# Designing an antibody Fv against an L7Ae-family ribosomal protein

The target is an L7Ae/L30e/S12e/Gadd45 family ribosomal protein from Bacillota: MVNKIYSMIGIANRAGYLKVGETACVNAIKKNKAKIVLIADDASFNTKKKFVNMCNSKNIAFKIFGKKDEIGYSIGKSSISILAVCNNEFLNGFLKLFDGVSPENN

The starting Fv, with heavy (HC) and light (LC) chains each numbered sequentially: VH: EVQLVESGGGLVQPGGSLRLSCAASGFNINRYYMHWVRQAPGKGLEWVARISRGGRSTRYADSVKGRFTISADTSKNTAYLQMNSLRAEDTAVYYCAKVWNVESSHTLNVWGQGTLVTVSS VL: DIQMTQSPSSLSASVGDRVTITCRASQDIKYESLNLLAWYQQKPGKAPKLLIYWAKALQSGVPSRFSGSGSGTDFTLTISSLQPEDFATYYCQQAYTSPVTFGQGTKVEIK

Folding the sequences together gives this model.
């Protein structure tokens, strides 16, 4: 399930639907272009808090998952803490994959 | 502006039924887990039920299991709580609340104003 | 189910006082790097309002006199200098799994 998430990040990147890194994600959030913000679990606490507060104030969806190095690898970079997905079809695809990554016992 | 508005509360006799509505605006309820939480007069908060995003999974408190049904209608952007076989101990203000993100970690960042249900002979 | 034990059940304090409220979970509620513990404020006749998430992160718009601490099972909410508008009941909540559960609440009264 997590491997499929990283693969979809790669596909979204090649399709031109990602904003990558802190500055680009802040801009995408402020301009209401971001459909979902993806945040690495090993991003710093302050980075997670910053983006979660921004997303909540704009009512933009977010998900915390994965590792910076794996996210970076999926788009040909070394380490990426944060991405914005700017396309609704990819949002829907990610939501389906996230249903399989939950601490909650069904 | 993100908002939840509950309705459908009222006075009902034991054994009766009510359907509560939670109308959402400013977001798509299909994207988030939604919860019902109740508060008996002078008491604390008690979780009642939740529905997963997309409506695929529901969970209930043991005290309401078999009597209450949570559902959602995406076309109306509204969640519901069908309450059957009501008892005096179901008397409470009922809140609906939205989970803050698309994952199942259950921080509740938006709450409605609440609707009062009174179950009395 | 995860039991949340909150203490005290009520307290009285003067404006400017430091107030602490404790919350204990019956099991570890850490998922990955985050403690999934929230604090809510509820004023009479109003819905609860989220104050703190991840045990220590302030929700946007929450005054800095509120702070949270703790890890694993033991958590604390602190109001560093109590203000008149802080008269309310406070609840902790585990956000780790459903059924979500709340502490019993702490009523804070201004002397």
């Amino acid at each position: 399930m997590v491997n499929k998430i990283y693969s979809m990040i790669g596909i979204a990147n090649r399709a031109g639907y990602l904003k990558v890194g802190e500055t680009a994600c802040v801009n995408a959030i402020k301009k209401n272009k971001a459909k979902i913000v993806l945040i690495a679990d090993d991003a710093s606490f302050n980075t997670k808090k910053k983006f979660v507060n921004m997303c909540n104030s704009k009512n933009i969806a977010f998900k915390i998952f994965g590792k910076k190095d794996e996210i970076g690898y999926s788009i040909g970079k070394s380490s990426i803490s944060i991405l914005a997905v700017c396309n609704n079809e990819f949002l829907n695809g990610f939501l389906k994959l996230f249903d399989g990554v939950s601490p909650e016992n069904n | 502006e993100v908002q939840l508005v509950e309705s459908g509360g009222g006075l009902v006799q034991p054994g009766g039924s009510l359907r509560l509505s939670c109308a959402a605006s400013g977001f798509n309820i299909n994207r988030y887990y939604m919860h019902w939480v109740r508060q008996a007069p002078g008491k604390g908060l008690e979780w009642v039920a939740r529905i997963s995003r997309g409506g695929r999974s529901t969970r209930y408190a043991d005290s309401v299991k078999g009597r209450f049904t949570i559902s959602a209608d995406t076309s109306k952007n509204t969640a519901y709580l069908q309450m059957n076989s009501l008892r005096a101990e179901d008397t409470a203000v009922y809140y609906c609340a939205k989970v803050w993100n698309v994952e199942s970690s259950h921080t509740l960042n938006v709450w409605g104003q609440g609707t009062l249900v009174t179950v009395s002979s | 189910d995860i039991q949340m034990t909150q203490s005290p059940s009520s307290l009285s304090a003067s404006v400017g006082d430091r107030v602490t409220i404790t919350c204990r979970a019956s099991q570890d509620i850490k998922y990955e790097s985050l403690n999934l513990l929230a604090w809510y404020q509820q004023k009479p006749g109003k819905a609860p309002k989220l104050l703190i998430y991840w045990a220590k992160a302030l929700q946007s718009g929450v005054p800095s006199r509120f702070s949270g601490s703790g890890s694993g099972t033991d958590f604390t909410l602190t109001i560093s200098s109590l203000q008149p508008e802080d008269f309310a009941t406070y609840y902790c909540q585990q956000a780790y799994t459903s059924p979500v559960t709340f502490g019993q609440g702490t009523k804070v009264e201004i002397k």

Every structure and every effect on binding described here comes from computation, not experiment.

## CDR-L1 and CDR-H3

Should the binder carry phenylalanine in place of LC Tyr31, its predicted affinity will hold about steady. The ring still rests on target Pro103 and also meets Ser102, so the hydroxyl seems dispensable in this pose. The starting design remains the baseline.

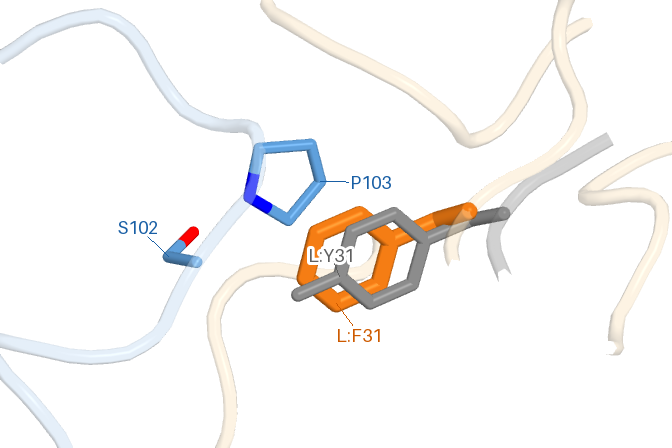
Phenylalanine in place of LC Tyr31 beside target Ser102 and Pro103, with the old side chain gray, the new one orange and the target blue. Only one of the repeated predictions is pictured each time, with dashes for its possible hydrogen bonds; some don't hold up in repeat predictions, and the text doesn't count them.

From what the model says, phenylalanine in place of HC Trp100 with glutamine in place of LC Glu32 likely enhances binding. The smaller ring keeps the packing on target Val52 and Phe62. Glutamine still lies against target Asp41 but no longer puts a negative charge beside it. That relief is a plausible cause, though neither mutation is tried alone. Both enter the baseline.

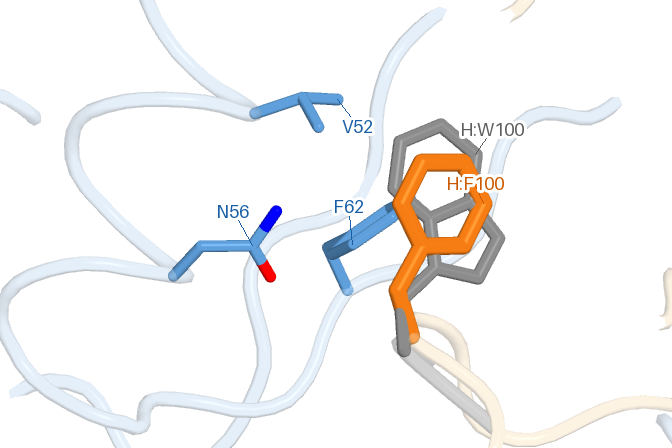
Phenylalanine in place of HC Trp100, with target Val52, Asn56 and Phe62.

If glycine were put in place of HC Glu103, predicted binding would be improved. The glutamate forms a salt bridge with target Lys63 but also sits near the like-charged Asp99. Glycine only grazes Lys63, and several HC contacts with target Glu104 disappear. Removing repulsion, or freeing the loop backbone, may outweigh those losses. The glycine is kept.

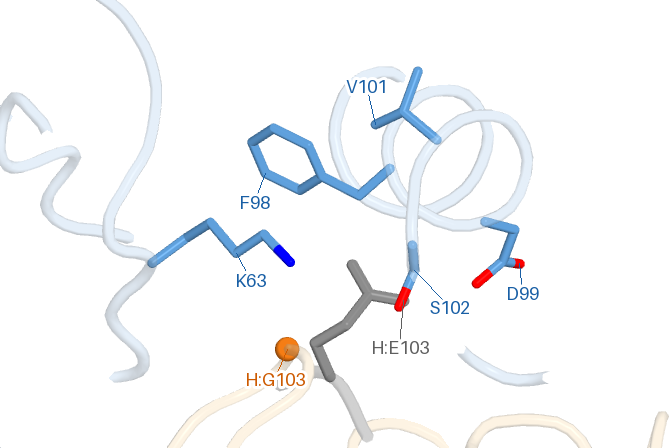
Glycine in place of HC Glu103, with target Lys63, Asp99 and Ser102.

## CDR-L2 and the heavy-chain loops

With glutamate in place of LC Lys56, affinity is expected to stay about the same. Both side chains lie against target Phe45, which suggests that their carbon stems matter more than their charges. The baseline is unchanged.

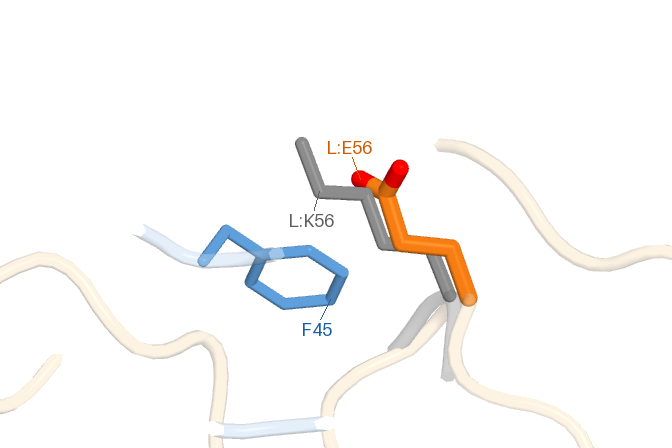
Glutamate in place of LC Lys56, next to target Phe45.

According to the model, alanine in place of HC Val102 with glutamate in place of LC Lys56 likely diminishes binding. Valine packs against target Ala61, Lys63 and Leu95, whereas alanine keeps only the backbone hydrogen bond to Phe62. Since the glutamate is neutral alone, lost packing is the likelier cause in this pose. The pair is dropped.

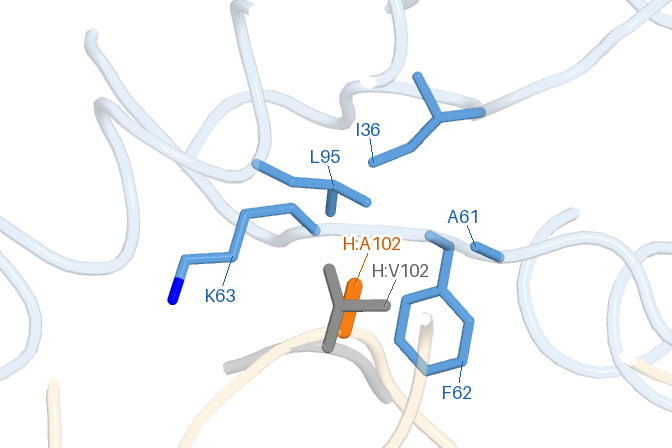
Alanine in place of HC Val102, with target Ala61, Phe62, Lys63 and Leu95.

If the binder took phenylalanine in place of HC Tyr32, glutamine in place of HC Phe100, aspartate in place of HC Asn109 and glutamate in place of LC Lys56, predicted binding would be severely compromised. HC Gln100 still meets target Phe62 but trades Val52 for Asn56, and a polar amide probably suits this hydrophobic patch poorly. HC Phe32 settles on target Ala61, while the other two positions keep their contacts. The cause is not isolated, and the baseline stands.

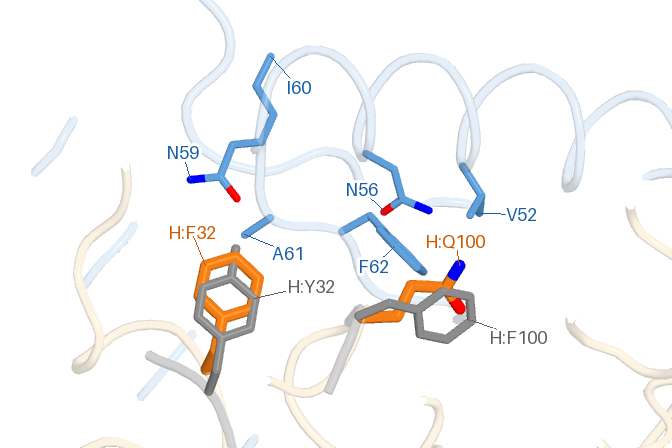
Glutamine in place of HC Phe100 and phenylalanine in place of HC Tyr32, with target Val52, Asn56, Ala61 and Phe62.

Should the binder carry glycine in place of HC Asn109 and glutamate in place of LC Lys56, its predicted affinity will fall. The glutamate stays on target Phe45. Glycine gives up only a faint contact with target Asn56, but HC Phe100 also leaves target Val52, so the effect may pass through the shape of CDR-H3. This design is set aside.

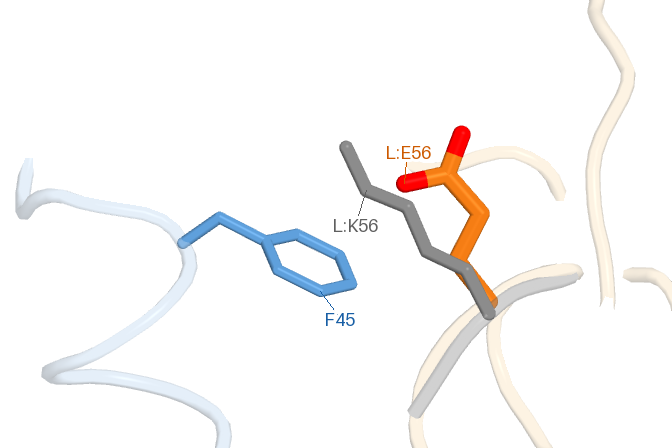
Glutamate in place of LC Lys56, against target Phe45.

## Around the target's Phe45 helix

The model says that serine in place of HC Arg56 with lysine in place of LC Tyr53 likely diminishes binding sharply. Serine loses the arginine's marginal contacts with target Asp99 and Glu104. At the LC framework position, lysine keeps the contact with target Val52 and the hydrogen bond to Asn53, but no longer packs on Asn53. It may cover this lysine-rich helix less well than a neutral ring, though either mutation could be responsible. Neither is kept.

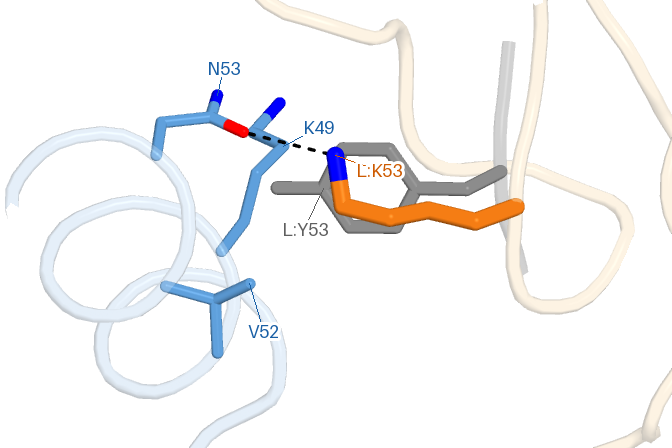
Lysine in place of LC Tyr53, with target Lys49, Val52 and Asn53.

If leucine were put in place of HC Tyr32, with glutamates in place of HC Asn101, LC Gln32 and LC Trp54, predicted binding would be badly compromised. No reliable pose emerges, so only the old contacts offer clues. LC Trp54 spans target Phe45, Lys48, Val52 and Ile64, a largely hydrophobic surface ill suited to a carboxylate. HC Asn101 lies on target Phe62, LC position 32 is near target Asp41, and HC Tyr32 is peripheral. The baseline holds.

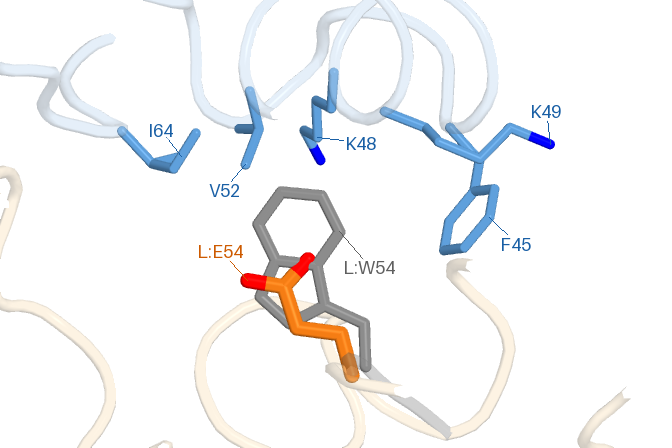
Glutamate in place of LC Trp54, laid onto the earlier pose with target Phe45, Lys48, Val52 and Ile64.

## CDR-H3 and the target's Phe62 strand

Should the binder carry lysine in place of HC Arg56, alanine in place of HC Val102, glycine in place of HC Asn109 and glutamate in place of LC Lys56, its predicted affinity will rise. The pose shifts. HC Lys56 and HC Gly109 make no lasting contact, HC Ala102 rests on target Ala61, and LC Glu56 stays on target Phe45. HC Asn101 gains hydrogen bonds to target Asn56 and the Ile60 backbone, while HC contacts with target Asn59 and the Leu95 backbone are lost.

The alanine and glycine each belong to an earlier design that fares worse, so the gain seems to depend on the combination, perhaps through reseating CDR-H3 along the strand. All four join the baseline.

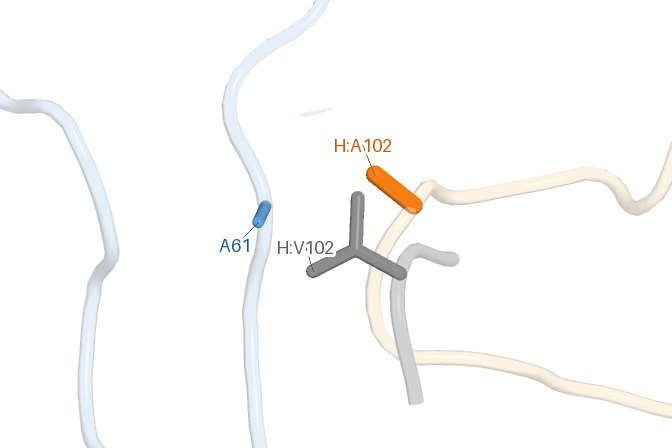
Alanine in place of HC Val102 beside target Ala61, with the old binder laid onto the new pose.

By the model's account, threonine in place of HC Asn28, glutamine in place of HC Phe100, glutamate in place of HC Gly103 and leucine in place of LC Gln32 together likely weaken binding greatly. The pose moves again, and HC Gln100 leaves target Phe62 for Asn56. HC Glu103 packs on the strand but lacks glycine's backbone hydrogen bond to target Lys63, and HC Asn101 loses its bond to target Ile60. LC Leu32 cannot make glutamine's bond to the target Ile64 backbone, while HC position 28 stays out of contact. These losses probably add up, and nothing is carried forward.

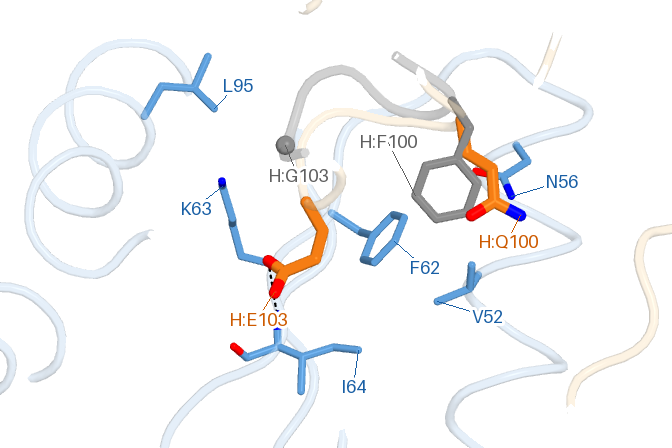
Glutamate in place of HC Gly103 and glutamine in place of HC Phe100, with target Val52, Asn56, Phe62 and Lys63.

## The target's C-terminal end

If the binder took phenylalanine in place of HC Tyr32, tyrosine in place of HC Arg50, glycine in place of HC Ser105 and leucine in place of LC Tyr53, predicted binding would be heavily compromised. Glycine forfeits the serine's hydrogen bonds to the backbone of target Glu104 and Asn105, and a new bond from HC Tyr50 to Glu104 apparently does not compensate. LC Leu53 scarcely reaches target Val52, and HC position 32 remains marginal. The design is discarded, with no single mutation clearly to blame.

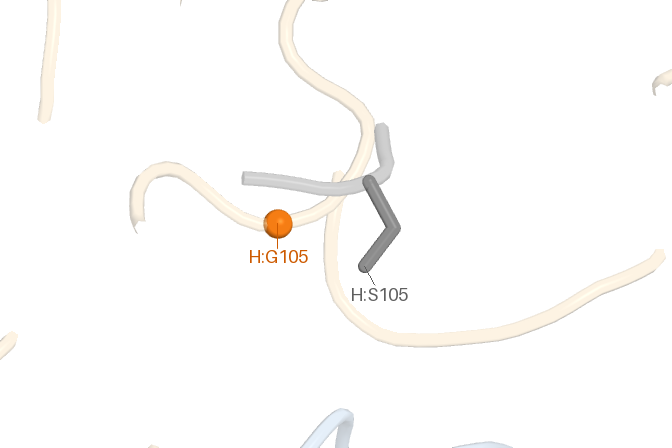
Glycine in place of HC Ser105, with the old binder laid onto the new pose and no target residue close enough to draw.

With arginine in place of HC Tyr33, affinity is expected to fall steeply. The tyrosine only brushes target Asp99 and Asn105, whereas arginine packs on Glu104 and forms a salt bridge with it. The contacts do not explain the loss, though the ring may help support the binder's own loops. The tyrosine stays.

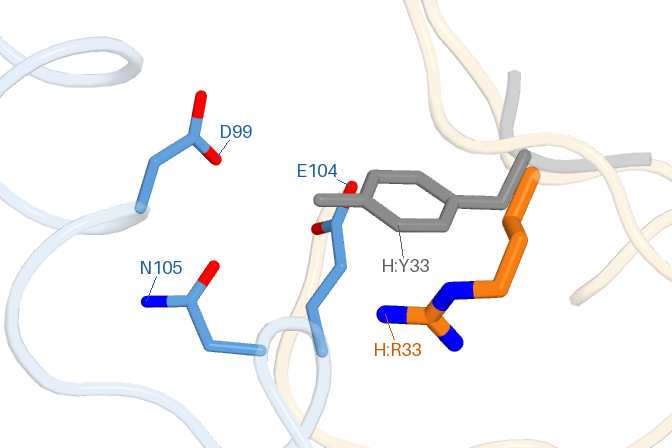
Arginine in place of HC Tyr33, with target Asp99, Glu104 and Asn105.

From what the model says, isoleucine in place of LC Thr97 likely diminishes binding by a wide margin. Threonine lightly touches target Pro103 and Asn106. Isoleucine packs on Asn106, but LC Tyr96 comes off target Pro103 and LC Leu34 off target Phe45. The extra bulk may disturb how the light chain sits, and the baseline keeps threonine.

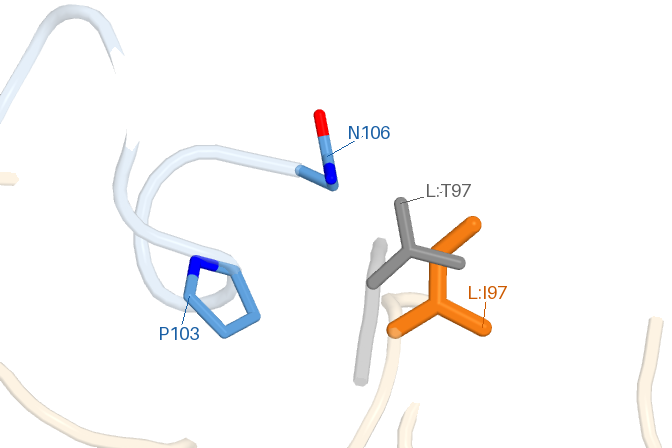
Isoleucine in place of LC Thr97, with target Pro103 and Asn106.

If isoleucine were put in place of HC Tyr32, histidine in place of HC Ser105, leucine in place of LC Tyr31 and valine in place of LC Gln32, predicted binding would be seriously compromised. In a shifted pose, histidine packs on target Pro103 and Glu104 without the serine's hydrogen bonds. LC Leu31 and LC Val32 lose the bonds to the backbone of target Val101 and Ile64, respectively, and HC Ile32 makes no stable contact. Packing seems a poor substitute for these polar links, and the baseline is retained.

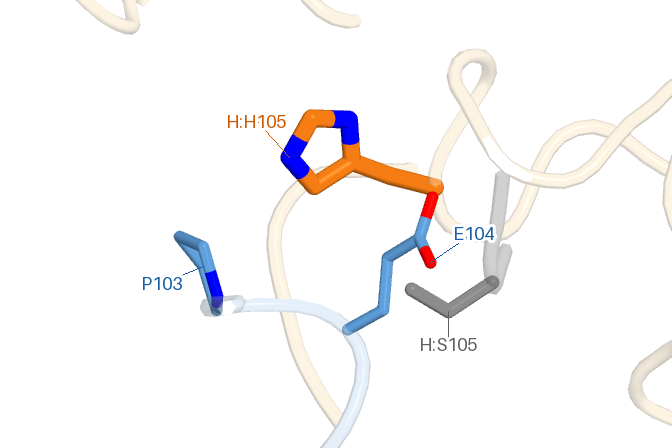
Histidine in place of HC Ser105 beside target Pro103 and Glu104, with the old binder laid onto the new pose.

## The strand edge and CDR-L2

Should the binder carry leucine in place of HC Asn101 and isoleucine in place of LC Ala57, its predicted affinity will drop sharply. The model finds no trustworthy pose. The asparagine hydrogen-bonds to target Asn56 and the backbone of Ile60 and Phe62, which a leucine side chain cannot do. The alanine fits against target Phe45 and Lys49, where isoleucine may be too large. Either could account for the result, and neither is adopted.

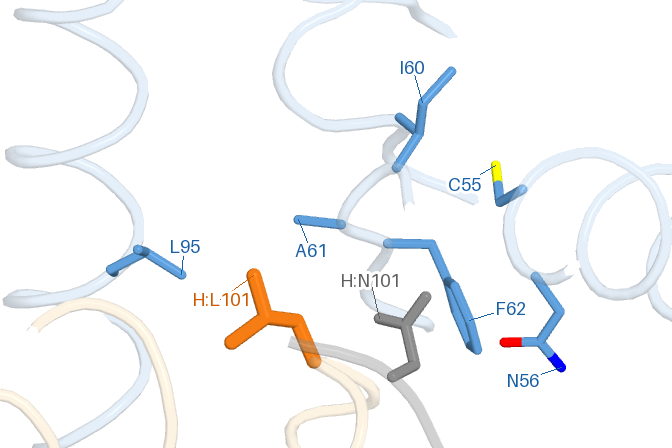
Leucine in place of HC Asn101, with target Asn56, Ile60, Ala61 and Phe62.

## What the predictions favor

The best design is the baseline with HC Lys56, Phe100, Ala102, Gly103 and Gly109, and LC Gln32 and Glu56. It has a confidently modelled interface and is predicted to bind far better than the starting Fv.

Its sequence: VH: EVQLVESGGGLVQPGGSLRLSCAASGFNINRYYMHWVRQAPGKGLEWVARISRGGKSTRYADSVKGRFTISADTSKNTAYLQMNSLRAEDTAVYYCAKVFNAGSSHTLGVWGQGTLVTVSS VL: DIQMTQSPSSLSASVGDRVTITCRASQDIKYQSLNLLAWYQQKPGKAPKLLIYWAEALQSGVPSRFSGSGSGTDFTLTISSLQPEDFATYYCQQAYTSPVTFGQGTKVEIK

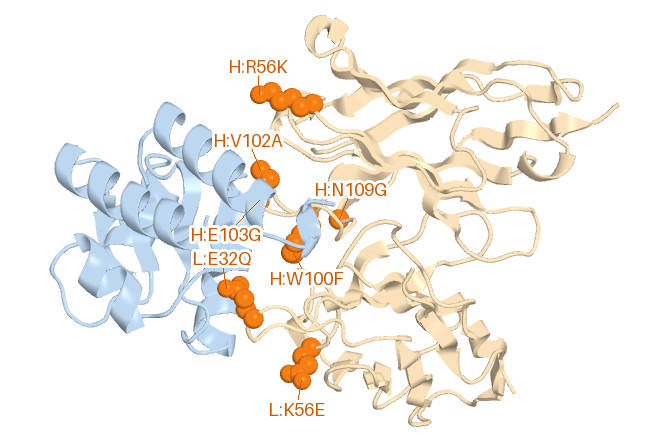
The whole final complex, with the target pale blue, the binder pale orange and the side chains that differ from the start as orange spheres.

The predictions favor aromatic cover for the target's hydrophobic face: LC Trp54 across Phe45, Val52, Phe62 and Ile64, LC Tyr53 on Val52, and HC Phe100 on Phe62. LC Leu34 and the small LC Ala57 complete the packing around target Phe45.

Along the target strand from Ile60 to Lys63, they favor a compact CDR-H3, with a hydrogen-bonding asparagine at HC 101 and glycine at HC 103. Alanine at HC 102 is favored only together with its companion mutations.

At the edges, neutral polar LC Gln32 and LC Ser33 suit target Asp41, and HC Arg53 pairs with target Asp99. The target's C-terminal end is held by LC Tyr31 and LC Tyr96 on Pro103, and by HC Ser105 and HC His106 bonding to its backbone.

The predictions argue against acids near target Asp41 or Asp99, polar replacements for the central rings, and hydrophobic replacements for side chains that bond to the target backbone, although much of this evidence comes from combined mutations. Single mutations warn against arginine at HC 33 and isoleucine at LC 97, where an added contact comes with much weaker predicted binding.